Engineer: The target is a STAS/SEC14 domain-containing protein from Hymenobacteraceae, possibly one domain of it: MILFQNRLIVLEYRPGTDVLSVDWPSVSAYDLTEVERSLSTLVEYITNYDVKRLLIDSTKAVISPDLDMVEYQAIVTEFAYKLQKTRLQKSARIMHADLAREATSQQISEDISRKARLTVENRNFTDKAEALAWLTA

The starting binder is this nanobody, numbered sequentially like the target: ELQLVESGGGLVQAGGSLTVSCAASGRTIGLYWIGWSRQAPGKERELVAVILHDGFPVYADTVKGRFTISRDNAKNTLYLQMNSLKPEDTAMYYCAARRSSNHGIKYWGQGTQVTVSG

Predicted complex (target, then binder):
Amino acid sequence: MILFQNRLIVLEYRPGTDVLSVDWPSVSAYDLTEVERSLSTLVEYITNYDVKRLLIDSTKAVISPDLDMVEYQAIVTEFAYKLQKTRLQKSARIMHADLAREATSQQISEDISRKARLTVENRNFTDKAEALAWLTA
Amino acid sequence: ELQLVESGGGLVQAGGSLTVSCAASGRTIGLYWIGWSRQAPGKERELVAVILHDGFPVYADTVKGRFTISRDNAKNTLYLQMNSLKPEDTAMYYCAARRSSNHGIKYWGQGTQVTVSG
Repeated sequence: MILFQNRLIVLEYRPGTDVLSVDWPSVSAYDLTEVERSLSTLVEYITNYDVKRLLIDSTKAVISPDLDMVEYQAIVTEFAYKLQKTRLQKSARIMHADLAREATSQQISEDISRKARLTVENRNFTDKAEALAWLTA
Repeated sequence: ELQLVESGGGLVQAGGSLTVSCAASGRTIGLYWIGWSRQAPGKERELVAVILHDGFPVYADTVKGRFTISRDNAKNTLYLQMNSLKPEDTAMYYCAARRSSNHGIKYWGQGTQVTVSG
């Protein structure tokens, strides 16, 4: 069922497996404020619905070259940090094929690990079926 | 109202080090995303480093490994330690702050000039 939708994200929840799914938004420079707001809304839904399992599908997201990458990375880092404060147990991310973009995601994970006690088990996948099998195991 | 005043800029030789400071008044900086932007002559302002209100730093790729941002909440002061300086680091350095829950109200200082000569 769809719990929330705006221009950037659609939050789909499957009660049988307790999996919340979101496609990572495509981002341009003037979208950053709405991206930040949308990610805050996602955290609110995880908290309010006591969601335990998150699937993030990054395979179709296009990140504009005109983007301020420091600001974007700061927004994503704060999102990842806020997830550690929820009751979320597992987060699976289906990676984008662009390795340069994946380096940013890896750096955020490393930064959080150095500064915080991890409460969420995170794993990256290239295949959606494997990600879902791991989330529901 | 948050007010930001930069200091510590100057002339330094390539390969040298310099620390710039941002003194804040009116509000505590711990409530803000606070960081450093720079503007070189004829260029647009670029965000160099930011420290999130939980203390996580984020850096531009061009300065990563050479620059360190830090915050002293007791002194209400933000620092940028710049090592291994290059001529391309020459710019006016601005302290900037905003709240993460706010739609873009930003506070800026007047800037401090950093000039790196070879």

How does it sit?

Analyst: Against target helices. In CDR2, binder L52, D54, F56 and V58 cover the target from V70 to Y81, with F56 also reaching target D111, I112 and K115. Binder W33 in CDR1 and framework L47 pack alongside, while R98 in CDR3 pairs with target glutamates. All structures and binding changes here are computed, not measured.

Engineer: Binder R98 forms salt bridges with target E36 and E71. Is the R98F variant predicted to bind more strongly?

Analyst: No, more weakly. It has no reliable pose, probably because phenylalanine cannot balance those negative charges.

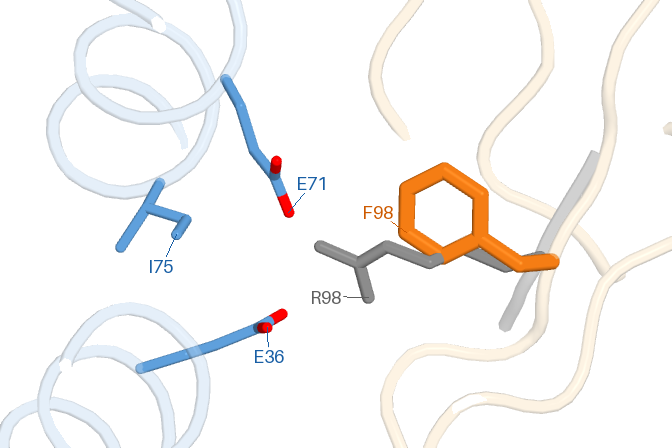
R98F overlaid on the earlier pose, with the old side chain gray, the new one orange, and target E36, E71 and I75 blue. These views use one predicted model apiece and draw its polar contacts as dashes; a bond that most other predictions lack is treated as absent in the text.

Engineer: Binder L52 rests against target A74, T77 and E78. Would L52K be a step backward?

Analyst: Yes, predicted binding worsens, and the placement becomes uncertain. Burying a charge here may cost more than the nearby glutamate repays.

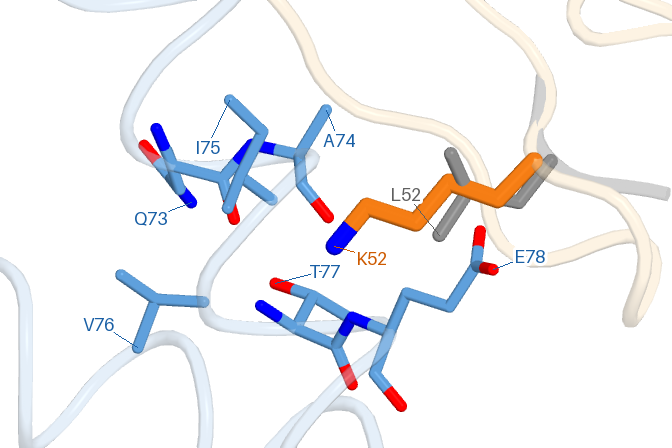
L52K overlaid on the earlier pose, beside target A74, T77 and E78.

Engineer: Binder W33 lies on target A74, I75 and E78, hydrogen-bonding to E78. Does W33S bring stronger binding?

Analyst: No, modelled binding weakens, with no dependable pose. Serine is probably too small to cover that surface.

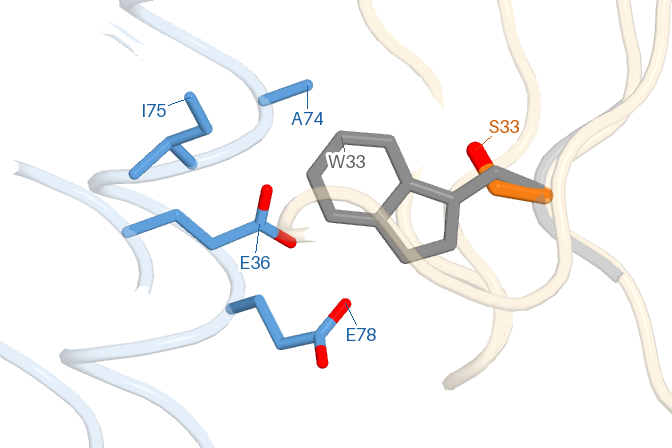
W33S overlaid on the earlier pose, beside target A74, I75 and E78.

Engineer: Binder H53 in CDR2 only grazes target E78. How would you categorise H53K?

Analyst: Affinity-neutral in the prediction. Lysine finds no lasting contact, suggesting that a nearby opposite charge is not enough. The start remains the working design.

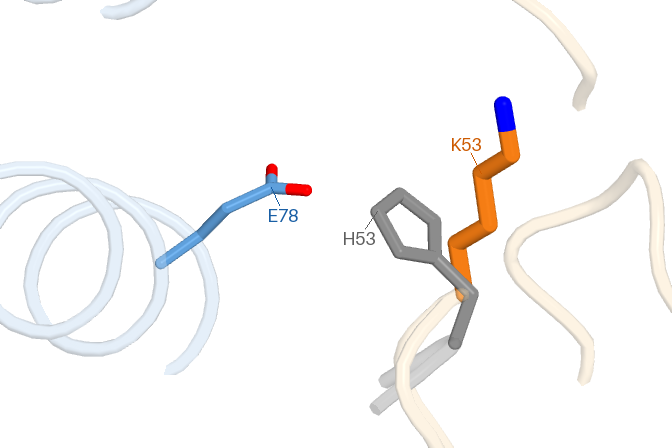
H53K with target E78.

Engineer: R98Y also replaces the arginine bridging target E36 and E71. Is this variant a stronger binder?

Analyst: No, it is predicted to be weaker, and cannot be placed reliably. Tyrosine's hydroxyl apparently cannot substitute for a positive charge.

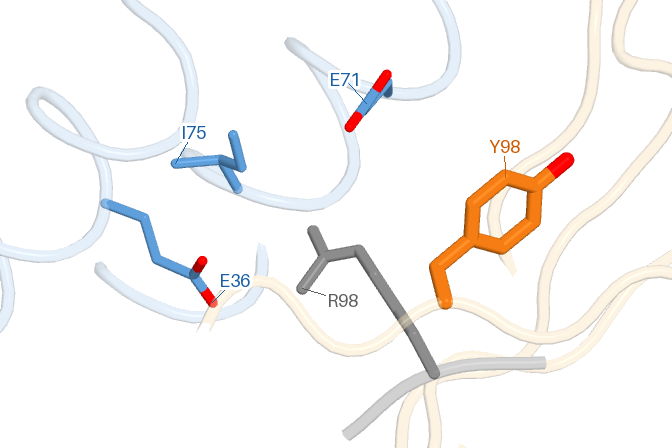
R98Y with target E36, E71 and I75.

Engineer: Binder S101 in CDR3 has no consistent target contact. Would S101G be a step backward?

Analyst: No, a predicted step forward, and it joins the working design. The G101 backbone hydrogen-bonds to target E36. Glycine's flexibility may let the loop turn toward that glutamate.

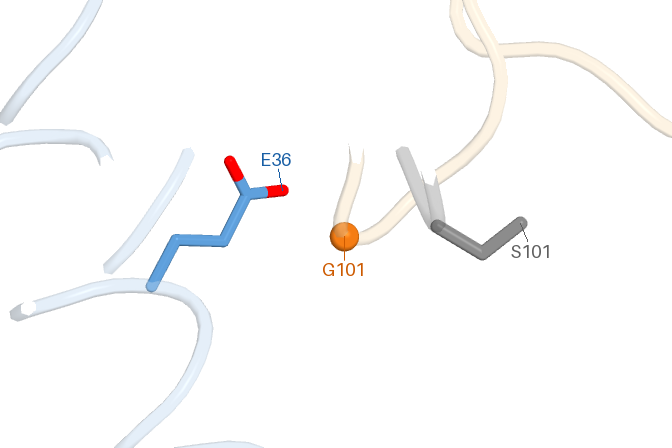
S101G with target E36.

Engineer: Binder V58 nestles against target V70, Q73 and A74. Does V58A strengthen binding over the working design?

Analyst: No, computed binding weakens sharply, and no convincing pose emerges. Alanine probably leaves a gap against the helix.

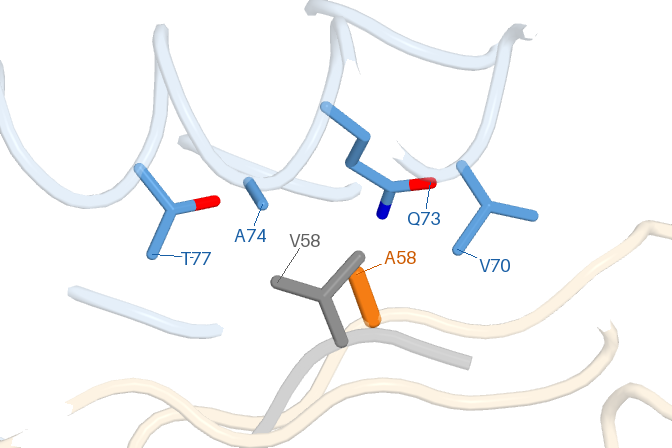
V58A with target V70, Q73 and A74.

Engineer: Categorise L52H, which replaces the leucine lying on target A74, T77 and E78.

Analyst: Strongly affinity-reducing, as modelled, with an uncertain pose. Together with lysine, this suggests that the site prefers a nonpolar side chain of leucine's shape.

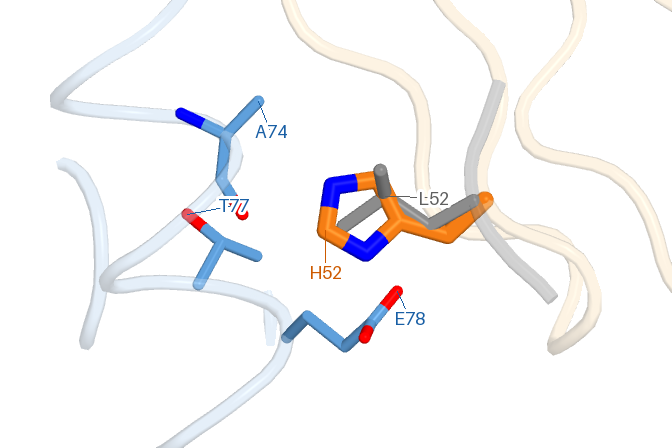
L52H overlaid on the earlier pose, beside target A74, T77 and E78.

Engineer: Binder S100 in CDR3 hydrogen-bonds to target E78. Is the S100Y variant a stronger binder?

Analyst: No, it is expected to bind about as well, so serine stays. Tyrosine leans on target E78, and the binder's G101 backbone gains a hydrogen bond to target R37. Binder W33 picks up target E71 but loses I75 and E78, hydrogen bond included. The gains and losses may cancel.

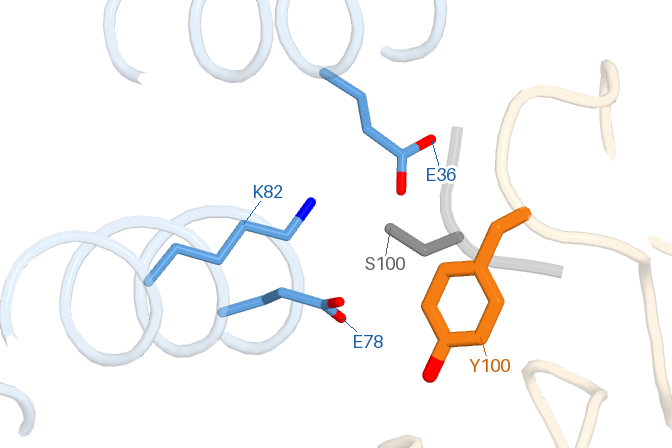
S100Y with target E36, E78 and K82.

Engineer: Binder W33 now touches target E36 as well as A74, I75 and E78, still hydrogen-bonding to E78. Would W33Y be a step backward?

Analyst: Yes, predicted binding worsens greatly, leaving no trustworthy pose. An aromatic ring alone seems insufficient; tryptophan's breadth and geometry probably matter.

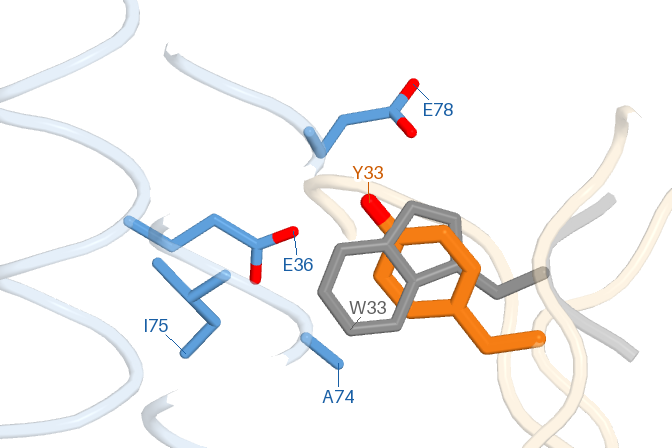
W33Y with target E36, A74, I75 and E78.

Engineer: Binder D54 sits against target Y81 and forms a salt bridge with target K85. Does D54G bring stronger binding?

Analyst: No, modelled binding roughly matches the working design, which stays unchanged. Glycine just brushes target Y81 and K115. Binder W33 loses its hydrogen bond to target E78, while binder L52 and P57 lose packing on target E78 and K115 respectively. The salt bridge apparently contributes little overall.

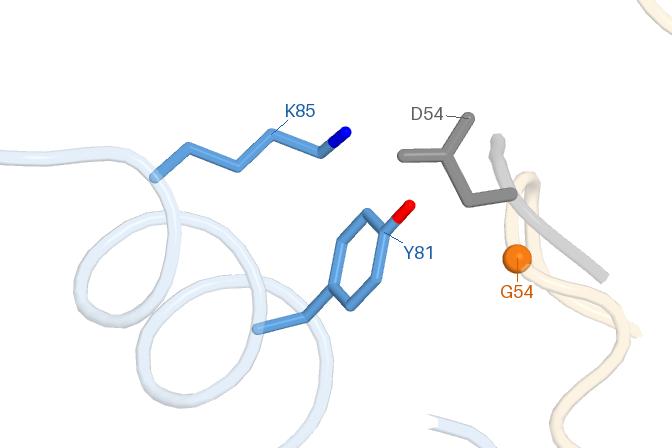
D54G with target Y81 and K85.

Engineer: How would you categorise V58T, at the valine touching target V70, Q73 and A74?

Analyst: Strongly affinity-reducing in the prediction, with no settled placement. Threonine is about valine's size, so its hydroxyl probably suits this largely nonpolar patch poorly.

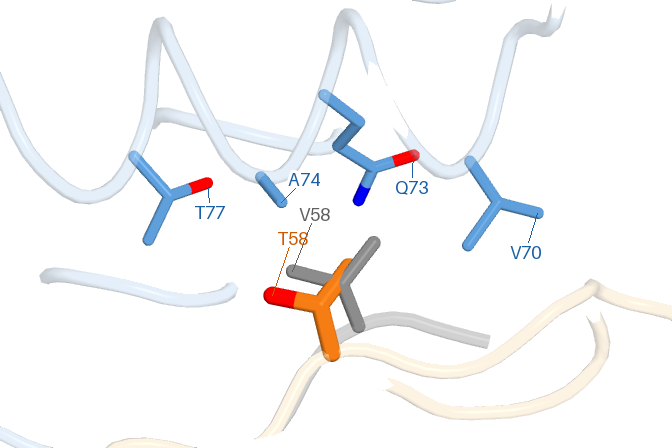
V58T with target V70, Q73 and A74.

Engineer: D54M replaces the aspartate contacting target Y81 and K85. Is this variant a stronger binder?

Analyst: Yes, it is predicted to be much stronger, and the mutation is carried forward. Methionine packs against target E78 and Y81, although the salt bridge goes and binder L47 loses target E71. A flexible nonpolar chain likely fits the tyrosine ring and the glutamate's carbon stem, and it removes a negative charge near target E78.

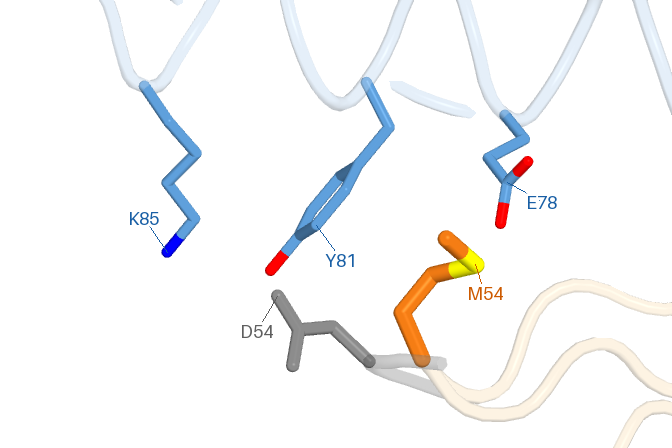
D54M with target E78, Y81 and K85.

Engineer: In this working design, binder W33 covers target A74, I75 and E78 and keeps its hydrogen bond. Would W33Y be a step backward here?

Analyst: Yes, a large one in computed binding, again without a reliable pose. The methionine does not appear to make tryptophan dispensable.

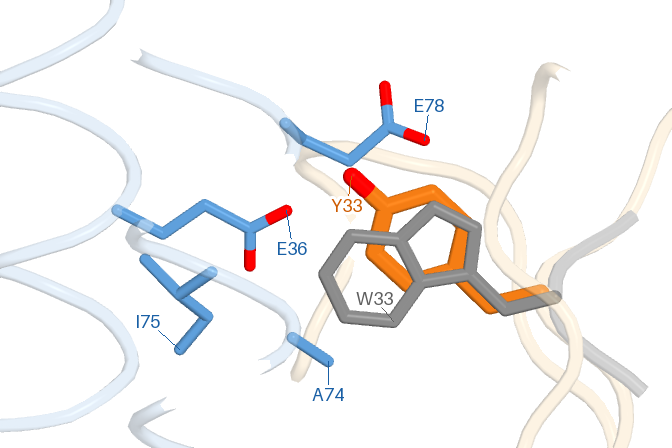
W33Y beside target E36, A74, I75 and E78.

Engineer: Does W33N, replacing that same ring on target A74, I75 and E78, bring stronger binding?

Analyst: No, predicted binding weakens. Asparagine keeps a hydrogen bond to target E78, and binder H53 adds another, but the ring's packing is gone. That suggests tryptophan's surface matters more than its hydrogen bond.

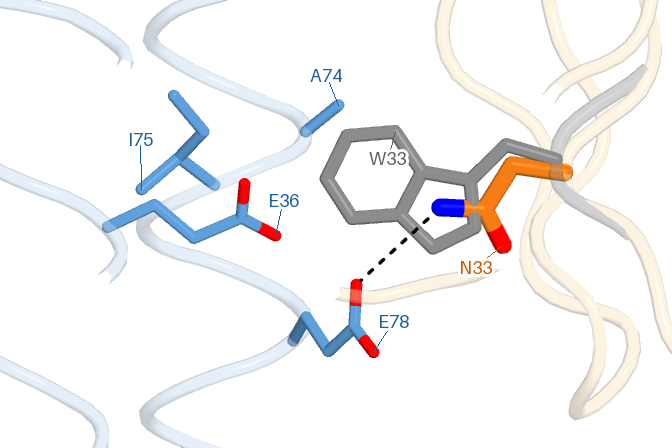
W33N with target A74, I75 and E78.

Engineer: Binder F56 spans target T77, Y81, D111, I112 and K115. Categorise F56T.

Analyst: Affinity-reducing, as modelled. Threonine retains only target T77. Binder L47 regains target E71, and binder H53 packs against and hydrogen-bonds to target E78, but these apparently cannot replace the ring's reach.

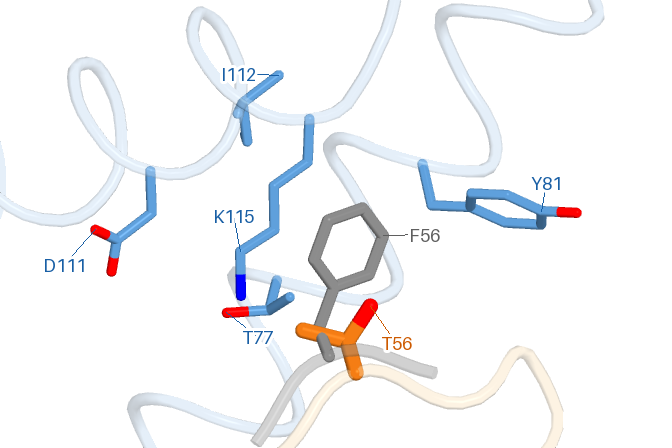
F56T with target T77, Y81, D111, I112 and K115.

Engineer: Binder Y32 in CDR1 makes no persistent target contact. Is the Y32L variant a stronger binder?

Analyst: No, it is predicted to be far weaker, and its pose is uncertain. The contacts do not explain this. Tyrosine might support the loop that presents binder W33.

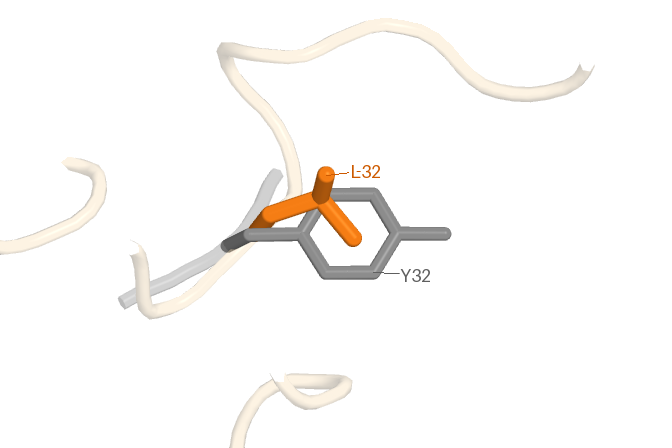
Y32L, with no target residue near enough to draw.

Engineer: Binder P57 in CDR2 lightly brushes target K115. Would P57E be a step backward?

Analyst: No, a large predicted step forward, and it enters the working design. Glutamate only skims target D111. Binder L47 regains target E71, while binder W33 loses its hydrogen bond to target E78. Those contacts hardly explain the gain; removing proline may let CDR2 settle better.

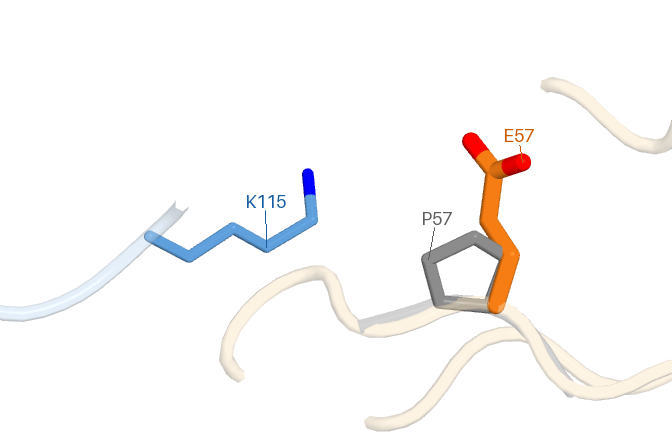
P57E with target K115.

Engineer: Which design ranks best overall?

Analyst: The one combining S101G, D54M and P57E, predicted to bind far better than the start, with a confidently modelled interface: ELQLVESGGGLVQAGGSLTVSCAASGRTIGLYWIGWSRQAPGKERELVAVILHMGFEVYADTVKGRFTISRDNAKNTLYLQMNSLKPEDTAMYYCAARRSGNHGIKYWGQGTQVTVSG

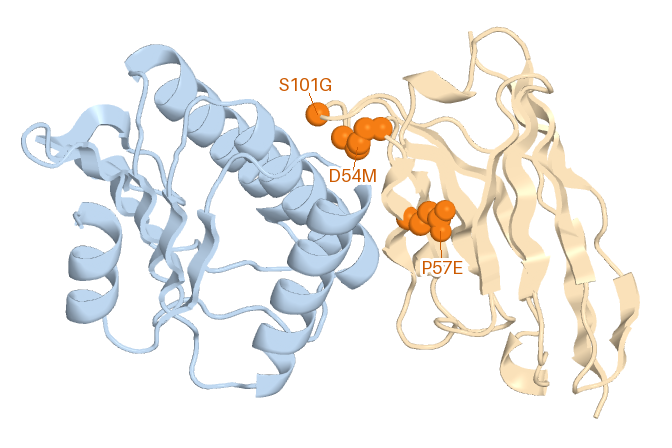
The final complex, with the target pale blue, the binder pale orange, and side chains differing from the start as orange spheres.

Engineer: What does this target want from a binder?

Analyst: The predictions favor nonpolar packing along the target's V70 to Y81 stretch. On the binder, that means broad W33, aliphatic L52 and V58, flexible M54, and aromatic F56 reaching across to target I112, with L47 alongside. Around that core, they favor positive R98 for target E36 and E71, and glycine at binder 101 for a backbone bond to target E36. Binder H103 touches target T33 and hydrogen-bonds to E36, and binder S100 hydrogen-bonds to target E78, though tyrosine is tolerated there.

They also favor binder Y32 and E57 despite little direct contact. They argue against shrinking the side chains at binder 33, 56 or 58, putting polar groups at 52 or 58, and trading the charge at 98 for an aromatic ring.